The target is an EthD domain-containing protein from a Gammaproteobacteria bacterium, and the binder is a nanobody. None of the designs described here has been made or assayed, and their structures and binding effects are all predictions.

Target sequence: MLGFAHGQMVTGRHSSRQDMSMIRYINCIRKRADISIEEFREYWCGAEYRELLDRVAGYYQATRYSRNLTLRVEMGDRLISDRGMDEPYDGTLEFYWESARQLATLYDSEEAKALAEQLNKYQGEFIDIARSTAFFTENEAE

Starting nanobody: QVQLVESGGGLVQVGGSLRLSCVVSGSISFSGVIGWYRQAPGKRREMVADITSSGSALYAGSVKGRFTISRDNAKKTSYLQMNNVKPEDTGVYYCRLFNGQAYWGQGTQVTVSS

Here is the predicted structure of the unmutated complex.
């Protein structure tokens, strides 16, 4: 399910060409427990998922997206445990925009509903939707 | 470097037809989504249509049934066939390739006259 929070458009300060993306959608995901990490990676890295994400990025006119997998190494696990942190997510899906001006209008369209349904169905094959979360962020000025 | 060049824009009468082309060159894979967007003066740029490398097309409701998007992967080219054009179709039409990030053409003007 690709959802954007109901909200006011955020106006940031002007950025240089090197600071092209001011708005980010971050989907923190957890793998379904009933599949292996190898099966999960096949979905995550697969051409079908990329095709769907490319279409979503095109519809919302994102400048880019990225798919990131949590790196599971002993040092990382120990740091999390030593600090008493919650279980890490298995990865993130991130979309980037220079501004969010158009997003609310696009979100309510029939095209957006169809894309959200397709994405939710596909992600449900390998992502535990109920244990995943998403939110928007705005870059802080440097 | 990646270059997208649109062509085929111009003046067309209401109810007429026009075919836009977008050629992608450079050392980038043509395996992503290629699409067409338009912007009228004072309006937001909007998606018109896109097509995946496998040939699956998506259309904005305002053009469905009138416009047809296609792609020729061997020529790294996308086409937008615009039929039964309306005054609302006037604007600058941009080609966009998304292959990990967005690449845009410079745009081609389409003007629909009565």
């Amino acid at each position: 399910m690709l959802g954007f929070a109901h909200g006011q458009m955020v106006t940031g300060r002007h950025s240089s060409r090197q600071d092209m993306s001011m708005i980010r959608y971050i989907n923190c995901i957890r793998k379904r427990a009933d599949i292996s990490i190898e099966e999960f990676r096949e979905y995550w890295c697969g051409a079908e998922y990329r095709e769907l994400l490319d279409r979503v990025a095109g519809y919302y006119q994102a400048t880019r997206y990225s798919r990131n997998l949590t790196l599971r190494v002993e040092m990382g696990d120990r740091l999390i445990s030593d600090r008493g942190m919650d279980e890490p997510y298995d990865g993130t899906l991130e979309f980037y925009w220079e501004s969010a001006r158009q997003l609310a209008t696009l979100y309510d369209s029939e095209e957006a509903k169809a894309l959200a349904e397709q994405l939710n169905k596909y992600q449900g094959e390998f992502i535990d939707i109920a244990r995943s979360t998403a939110f928007f962020t705005e870059n802080e000025a440097e | 470097q990646v270059q997208l060049v649109e062509s085929g824009g111009g003046l067309v009468q209401v109810g007429g037809s026009l075919r836009l082309s977008c050629v992608v060159s450079g050392s980038i894979s043509f395996s992503g989504v290629i699409g067409w967007y338009r912007q009228a003066p004072g309006k937001r740029r909007e998606m018109v249509a896109d097509i995946t490398s496998s040939g699956s097309a998506l259309y904005a409701g305002s053009v469905k049934g009138r416009f047809t998007i296609s792609r020729d992967n061997a020529k790294k080219t996308s086409y937008l066939q615009m039929n039964n054009v309306k005054p609302e179709d006037t604007g600058v039409y941009y080609c966009r390739l998304f292959n990990g990030q967005a690449y845009w053409g410079q745009g081609t003007q389409v003007t629909v006259s009565s």

Residues are numbered sequentially along each chain, without an antibody scheme. The target site runs from a helix bearing E51, D54, R55, G58 and Y59, through a loop at Q61 and A62, into a strand from T63 to Y65, with Q102, E111 and L115 nearby. The nanobody's CDR2 meets E51 and R55, the latter through a salt bridge from binder D50. Its CDR3 lies against the helix and strand, and its framework covers target G58, Y59 and Q61. Each variant is built from and compared with the baseline, the best design so far.

The first variant carries L58E, replacing a CDR2 leucine that rests against target R55 and L115. The edit is predicted to impair binding severely and is dropped. No reliable pose emerges, but a likely cost is placing a carboxylate, which needs hydration, where leucine covered nonpolar surface. The nearby arginine apparently does not compensate.

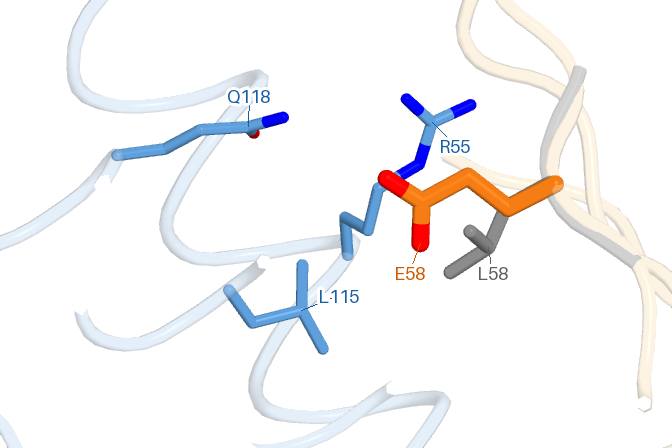
L58E overlaid on the baseline pose, with the old side chain in gray, the new one in orange, and target R55, L115 and Q118 in blue. The close-ups each come from a single predicted structure, whose polar contacts are dashed; the text goes by what most predictions agree on, which may be fewer bonds.

S56G/F98W alters a CDR2 serine that hydrogen-bonds to target R55 and a CDR3 phenylalanine that contacts target D54, A57, R64 and Y65. The result is a poorer predicted binder and is set aside. Its placement is uncertain. Glycine removes a hydroxyl and may loosen the loop, while tryptophan may be too bulky, and either could be responsible.

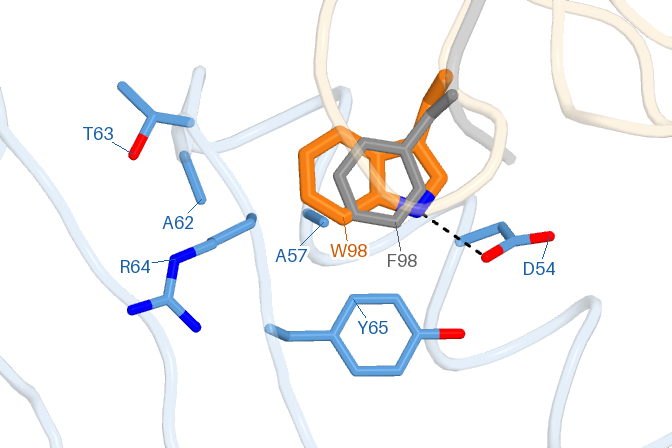
F98W with target D54, A57 and A62 through Y65.

In S54A/R96K, the original serine hydrogen-bonds to target E51 and the arginine to the backbone of target A62. Predicted binding is essentially unchanged, so the baseline stays. Alanine only grazes E51, binder T52 also lets go of it, and the lysine bonds to the backbone of target G58. Meanwhile the backbone of binder G100 gains hydrogen bonds to target D54 and Y65, which may offset the losses.

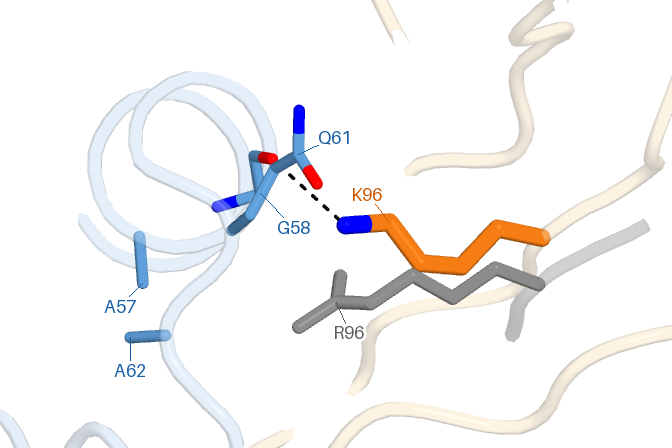
R96K beside target A57, G58, Q61 and A62.

I51W/L58N changes a CDR2 isoleucine at the fringe of target R55, along with the leucine lying on R55 and L115. This is a much poorer predicted binder, and neither edit is kept. It has no dependable pose. Polar asparagine may be a bad substitute for the leucine, although the large tryptophan could also disturb CDR2.

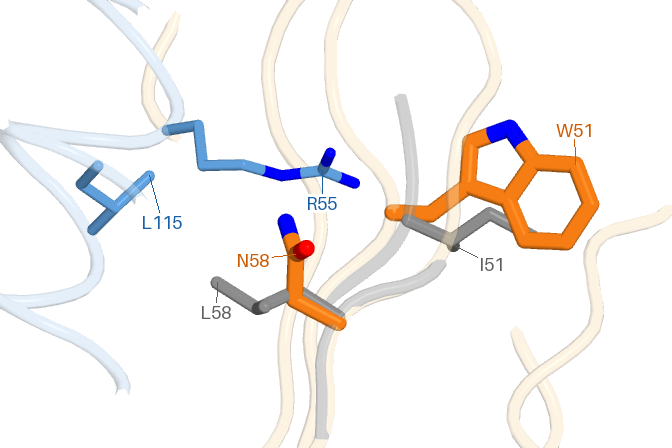
I51W/L58N overlaid on the baseline pose, with target R55 and L115.

G100S gives a side chain to a CDR3 glycine that only brushes target R50, R64 and Y65. The predicted effect is neutral, and glycine is retained. The serine remains in marginal contact with R64 and Y65, so it seems to fit without offering anything useful.

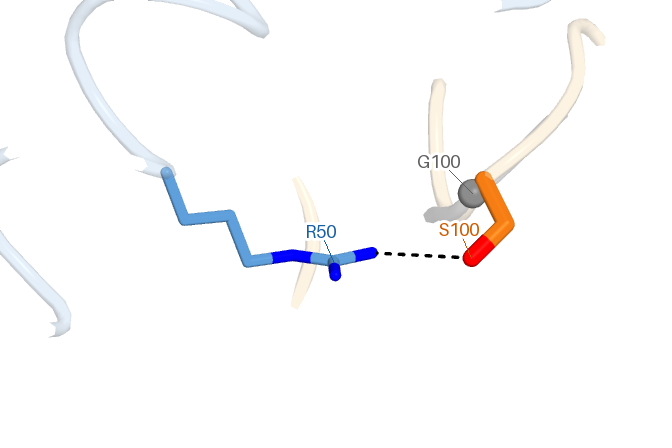
G100S near target R50.

Next door, Q101R replaces a glutamine in light contact with target T63 and R64. Binding is predicted to stay about level, and the edit is not adopted. The arginine packs against R64 and binder R44 reaches target T105, but binder T52 loses target E51. These changes may simply cancel.

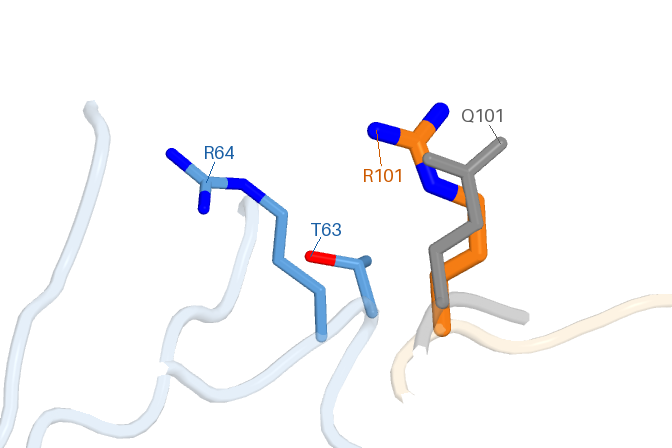
Q101R with target T63 and R64.

L58S puts a small hydroxyl-bearing residue in place of the leucine covering target R55 and L115. It is predicted to impair binding, so leucine stays. The complex cannot be modelled with confidence. Since serine is uncharged, the result suggests that losing nonpolar bulk here is costly in itself, and that glutamate's charge adds to the penalty.

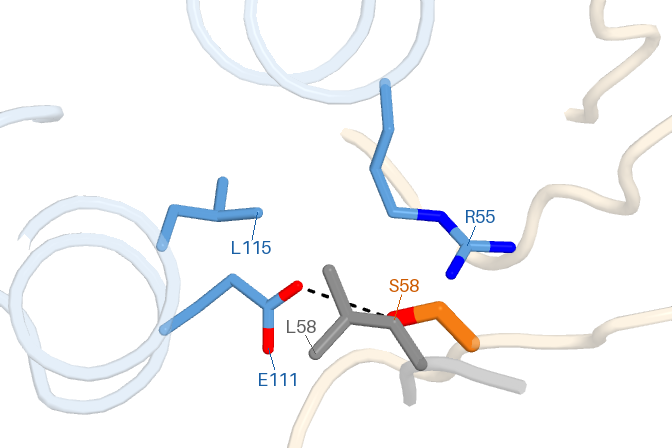
L58S with target R55, E111 and L115.

A57Q lengthens the binder's neighboring alanine, which scarcely reaches target R55. The variant is neither a better nor a poorer predicted binder, and the baseline is unchanged. Glutamine remains just as peripheral, though binder R44 picks up target T105. This CDR2 position appears to contribute little directly.

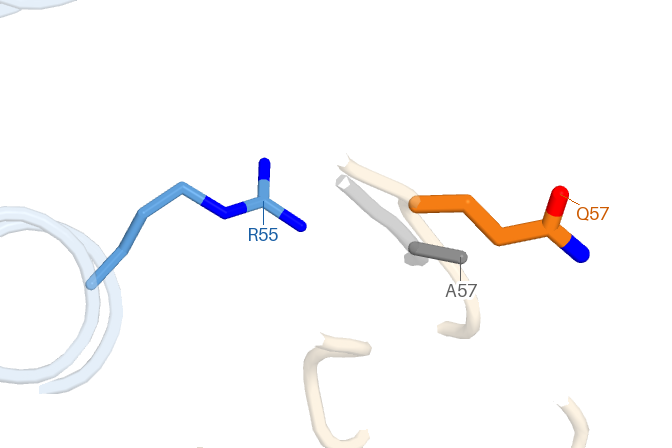
The binder edit A57Q beside target R55.

T52E replaces a CDR2 threonine that both packs against and hydrogen-bonds to target E51. A large loss of binding is predicted, and the edit is discarded. There is no trustworthy pose, but repulsion between the two glutamates is a plausible cause. Earlier variants lose the threonine's contact without net harm, which points to the added charge or length more than to the missing bond.

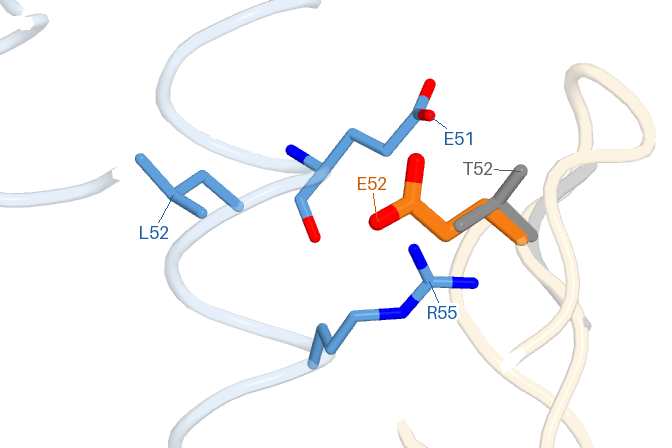
T52E overlaid on the baseline pose, with target E51, L52 and R55.

L58Q/A102V changes the leucine on target R55 and L115 together with a CDR3 alanine that touches target T63 and pairs with its backbone. The pair is predicted to impair binding and is not carried forward. Its binding geometry is unresolved. The loss agrees with the other polar replacements of binder L58, but crowding of the target strand by the branched valine cannot be excluded.

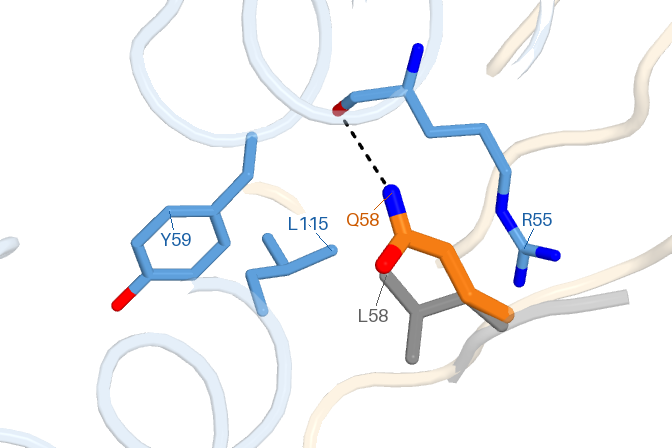
L58Q with target R55, Y59 and L115.

S56W/R96N replaces the serine bonded to target R55 and the arginine bonded to the backbone of target A62. Predicted binding hardly moves, and the baseline stands. The nanobody, however, docks differently. Its tryptophan lies against target S15, M20, S21, M22 and N139, and its asparagine just reaches target A104. The tie therefore says little about whether the original interface tolerates these edits.

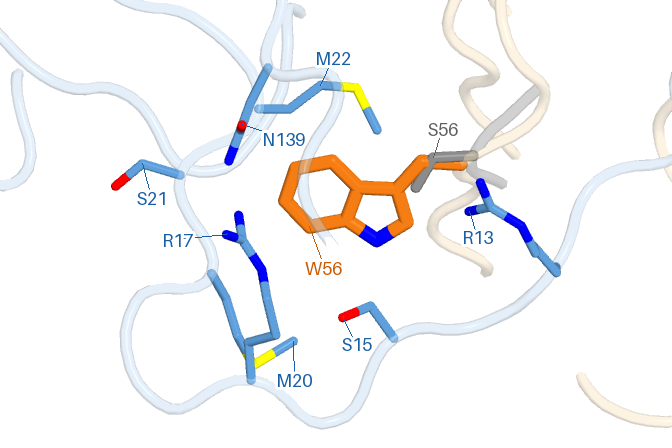
S56W with the baseline binder overlaid on the variant's pose, showing target S15, M20, S21, M22 and N139.

F98I exchanges the aromatic ring lying against target D54, A57, R64 and Y65 for a smaller, branched side chain. It is predicted to improve binding and becomes the baseline. Isoleucine contacts target D54 and G58 on the helix. Around it, binder G100 forms a backbone-to-backbone hydrogen bond with target Y65, binder Q101 packs against target R64, and binder R96 against target Q61. The gain may come from CDR3 settling more closely along the strand.

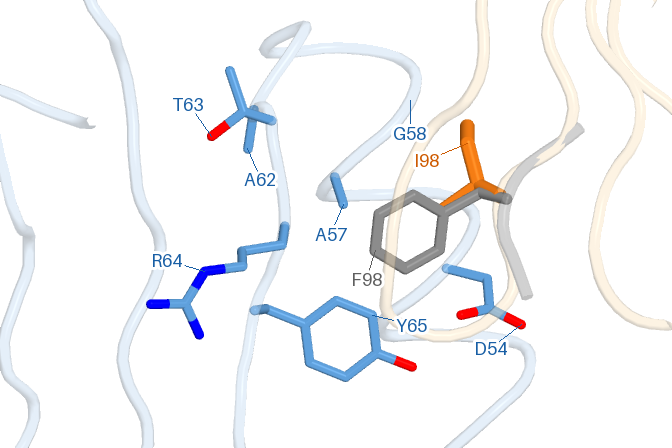
F98I with target D54, A57, G58 and A62 through Y65.

L58E is now made in the I98 background, where the leucine leans on target R55. The variant is a far poorer predicted binder and is rejected. Once more it lacks a credible pose, suggesting that the change in CDR3 does not relieve the need for a nonpolar residue in CDR2.

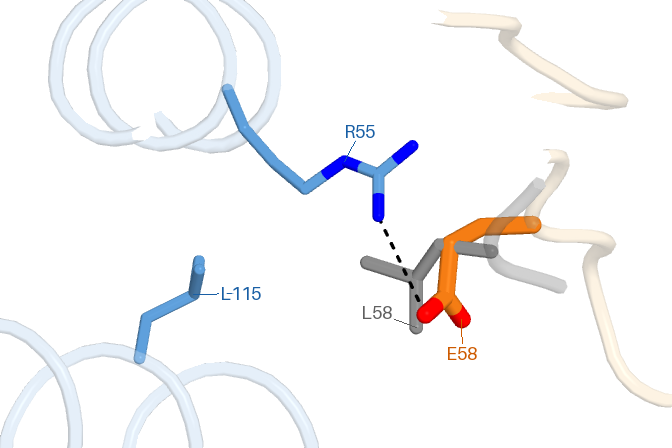
L58E with target R55 and L115.

A57K/R96Q alters the binder alanine at the edge of target R55 and the arginine that now contacts target Q61 and bonds to the backbones of Q61 and A62. Together the edits give a better predicted binder, and both join the baseline. Neither new side chain makes much contact, with lysine skimming R55 and glutamine skimming target G58. Elsewhere, binder Y37 gains a hydrogen bond to the backbone of target Y59, and binder R44 no longer sits close to the like-charged target R101. The benefit may thus be an indirect adjustment of the framework, and it cannot be assigned to either edit alone.

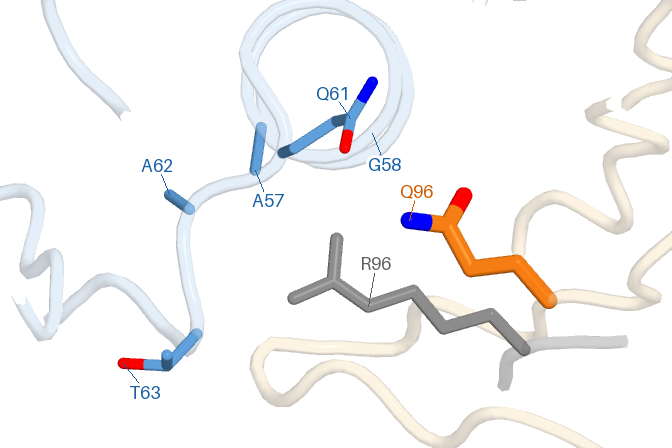
R96Q with target A57, G58, Q61, A62 and T63.

Q96R/I98F restores two starting residues, replacing the glutamine near target G58 and the isoleucine that now rests on target D54, A57 and G58. The reversal is predicted to impair binding and is not kept. Arginine bonds to the backbones of target A57 and A62, and phenylalanine recovers its original contacts. However, binder Y37 loses its bond to target Y59, and binder Q101 loses its packing on target R64. The restored residues seem to make their own contacts at the expense of the surrounding fit.

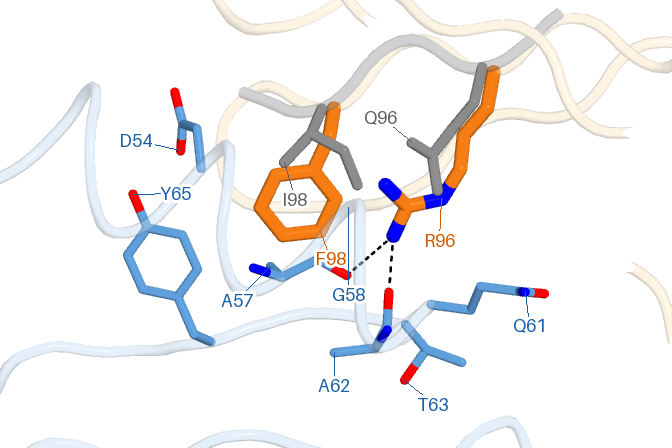
Q96R/I98F with target D54, A57, G58, Q61, A62, T63 and Y65.

I98Y/G100R changes the same isoleucine on the target helix, along with the glycine whose backbone bonds to target D54 and Y65. Binding is predicted to improve, and this variant becomes the baseline. Tyrosine packs against target D54, A57, G58, A62 and Y65 and hydrogen-bonds to the backbones of target A62 and R64. Arginine preserves the glycine's bonds while adding contact with Y65. Binder Q96 now bonds to the backbone of target G58 and binder M47 reaches target E111, although binder A102 loses its packing on target T63. Tyrosine's hydroxyl may anchor the ring in a way phenylalanine cannot, but the arginine could account for some or all of the gain.

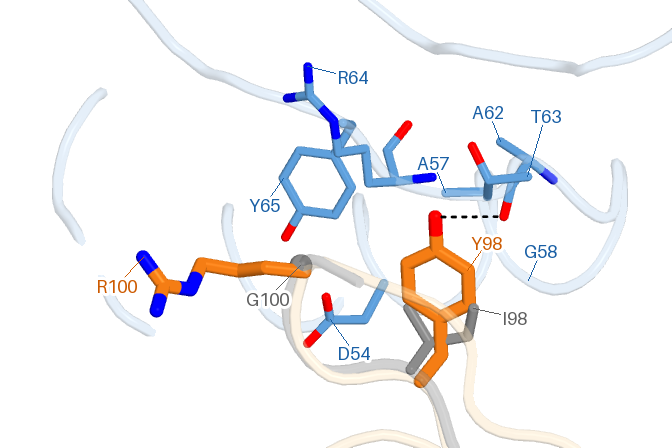
I98Y/G100R with target D54, A57, G58 and A62 through Y65.

T52N/N99E replaces the threonine bonded to target E51 and a CDR3 asparagine that hardly contacts target D54. No appreciable change in binding is predicted, and the edits are left out. The new asparagine makes only glancing contact with target E51 and R55, while binder S53 takes up a hydrogen bond to E51, perhaps compensating. The glutamate stays at the margin of D54, possibly too loosely placed for repulsion to matter.

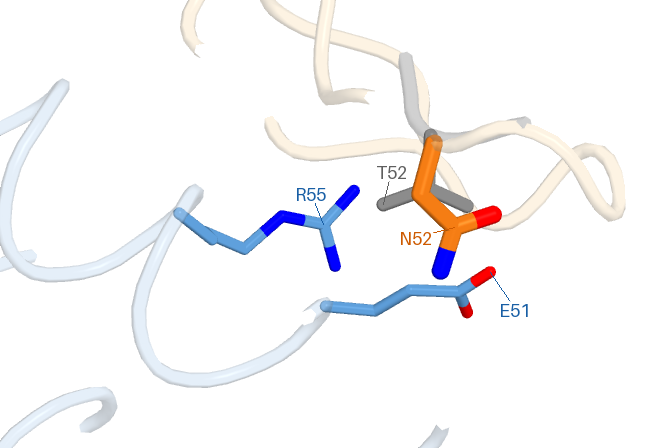
T52N with target E51 and R55.

The best design overall carries A57K/R96Q/F98Y/G100R. It is a far better predicted binder than the starting nanobody, and its interface is modelled with confidence.

Final nanobody: QVQLVESGGGLVQVGGSLRLSCVVSGSISFSGVIGWYRQAPGKRREMVADITSSGSKLYAGSVKGRFTISRDNAKKTSYLQMNNVKPEDTGVYYCQLYNRQAYWGQGTQVTVSS

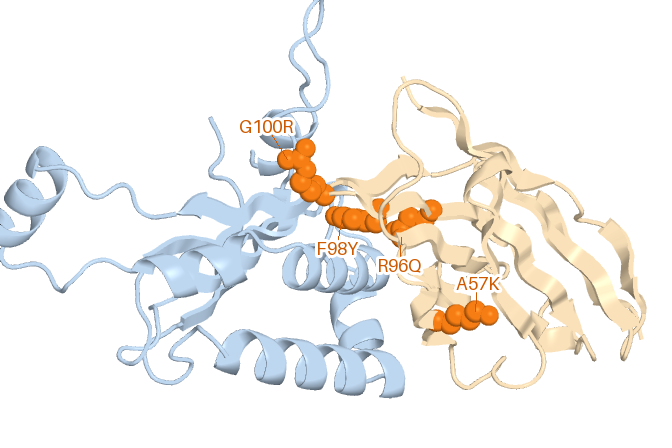
The whole final complex, with the target in pale blue, the binder in pale orange, and side chains that differ from the start as orange spheres.

The predictions favor a binder that holds the target helix with CDR2 and follows the adjacent strand with CDR3. Around target R55, the favored design keeps the salt bridge from binder D50, the hydrogen bonds from S56 and, most clearly, the nonpolar L58, since every variant with a polar or acidic residue there is a poorer predicted binder. Opposite target E51, small neutral hydrogen-bond donors such as binder T52 and S54 are suitable. Their individual bonds appear negotiable, but glutamate at binder position 52 is to be avoided.

In CDR3, the favored combination is glutamine at 96, tyrosine at 98 and arginine at 100, with the backbones of binder residues 100 and 102 paired to target Y65 and T63. Position 98 appears to need a side chain that packs on the helix while letting the loop lie along the strand, and size alone is no guide, since isoleucine is preferred to phenylalanine. Binder positions 57, 99 and 101 seem tolerant of the polar and charged residues tried. Framework residues Y37, R44, R45 and M47 complete the modelled interface around target Y59, Q61 and Q102, although no variant tests their side chains directly.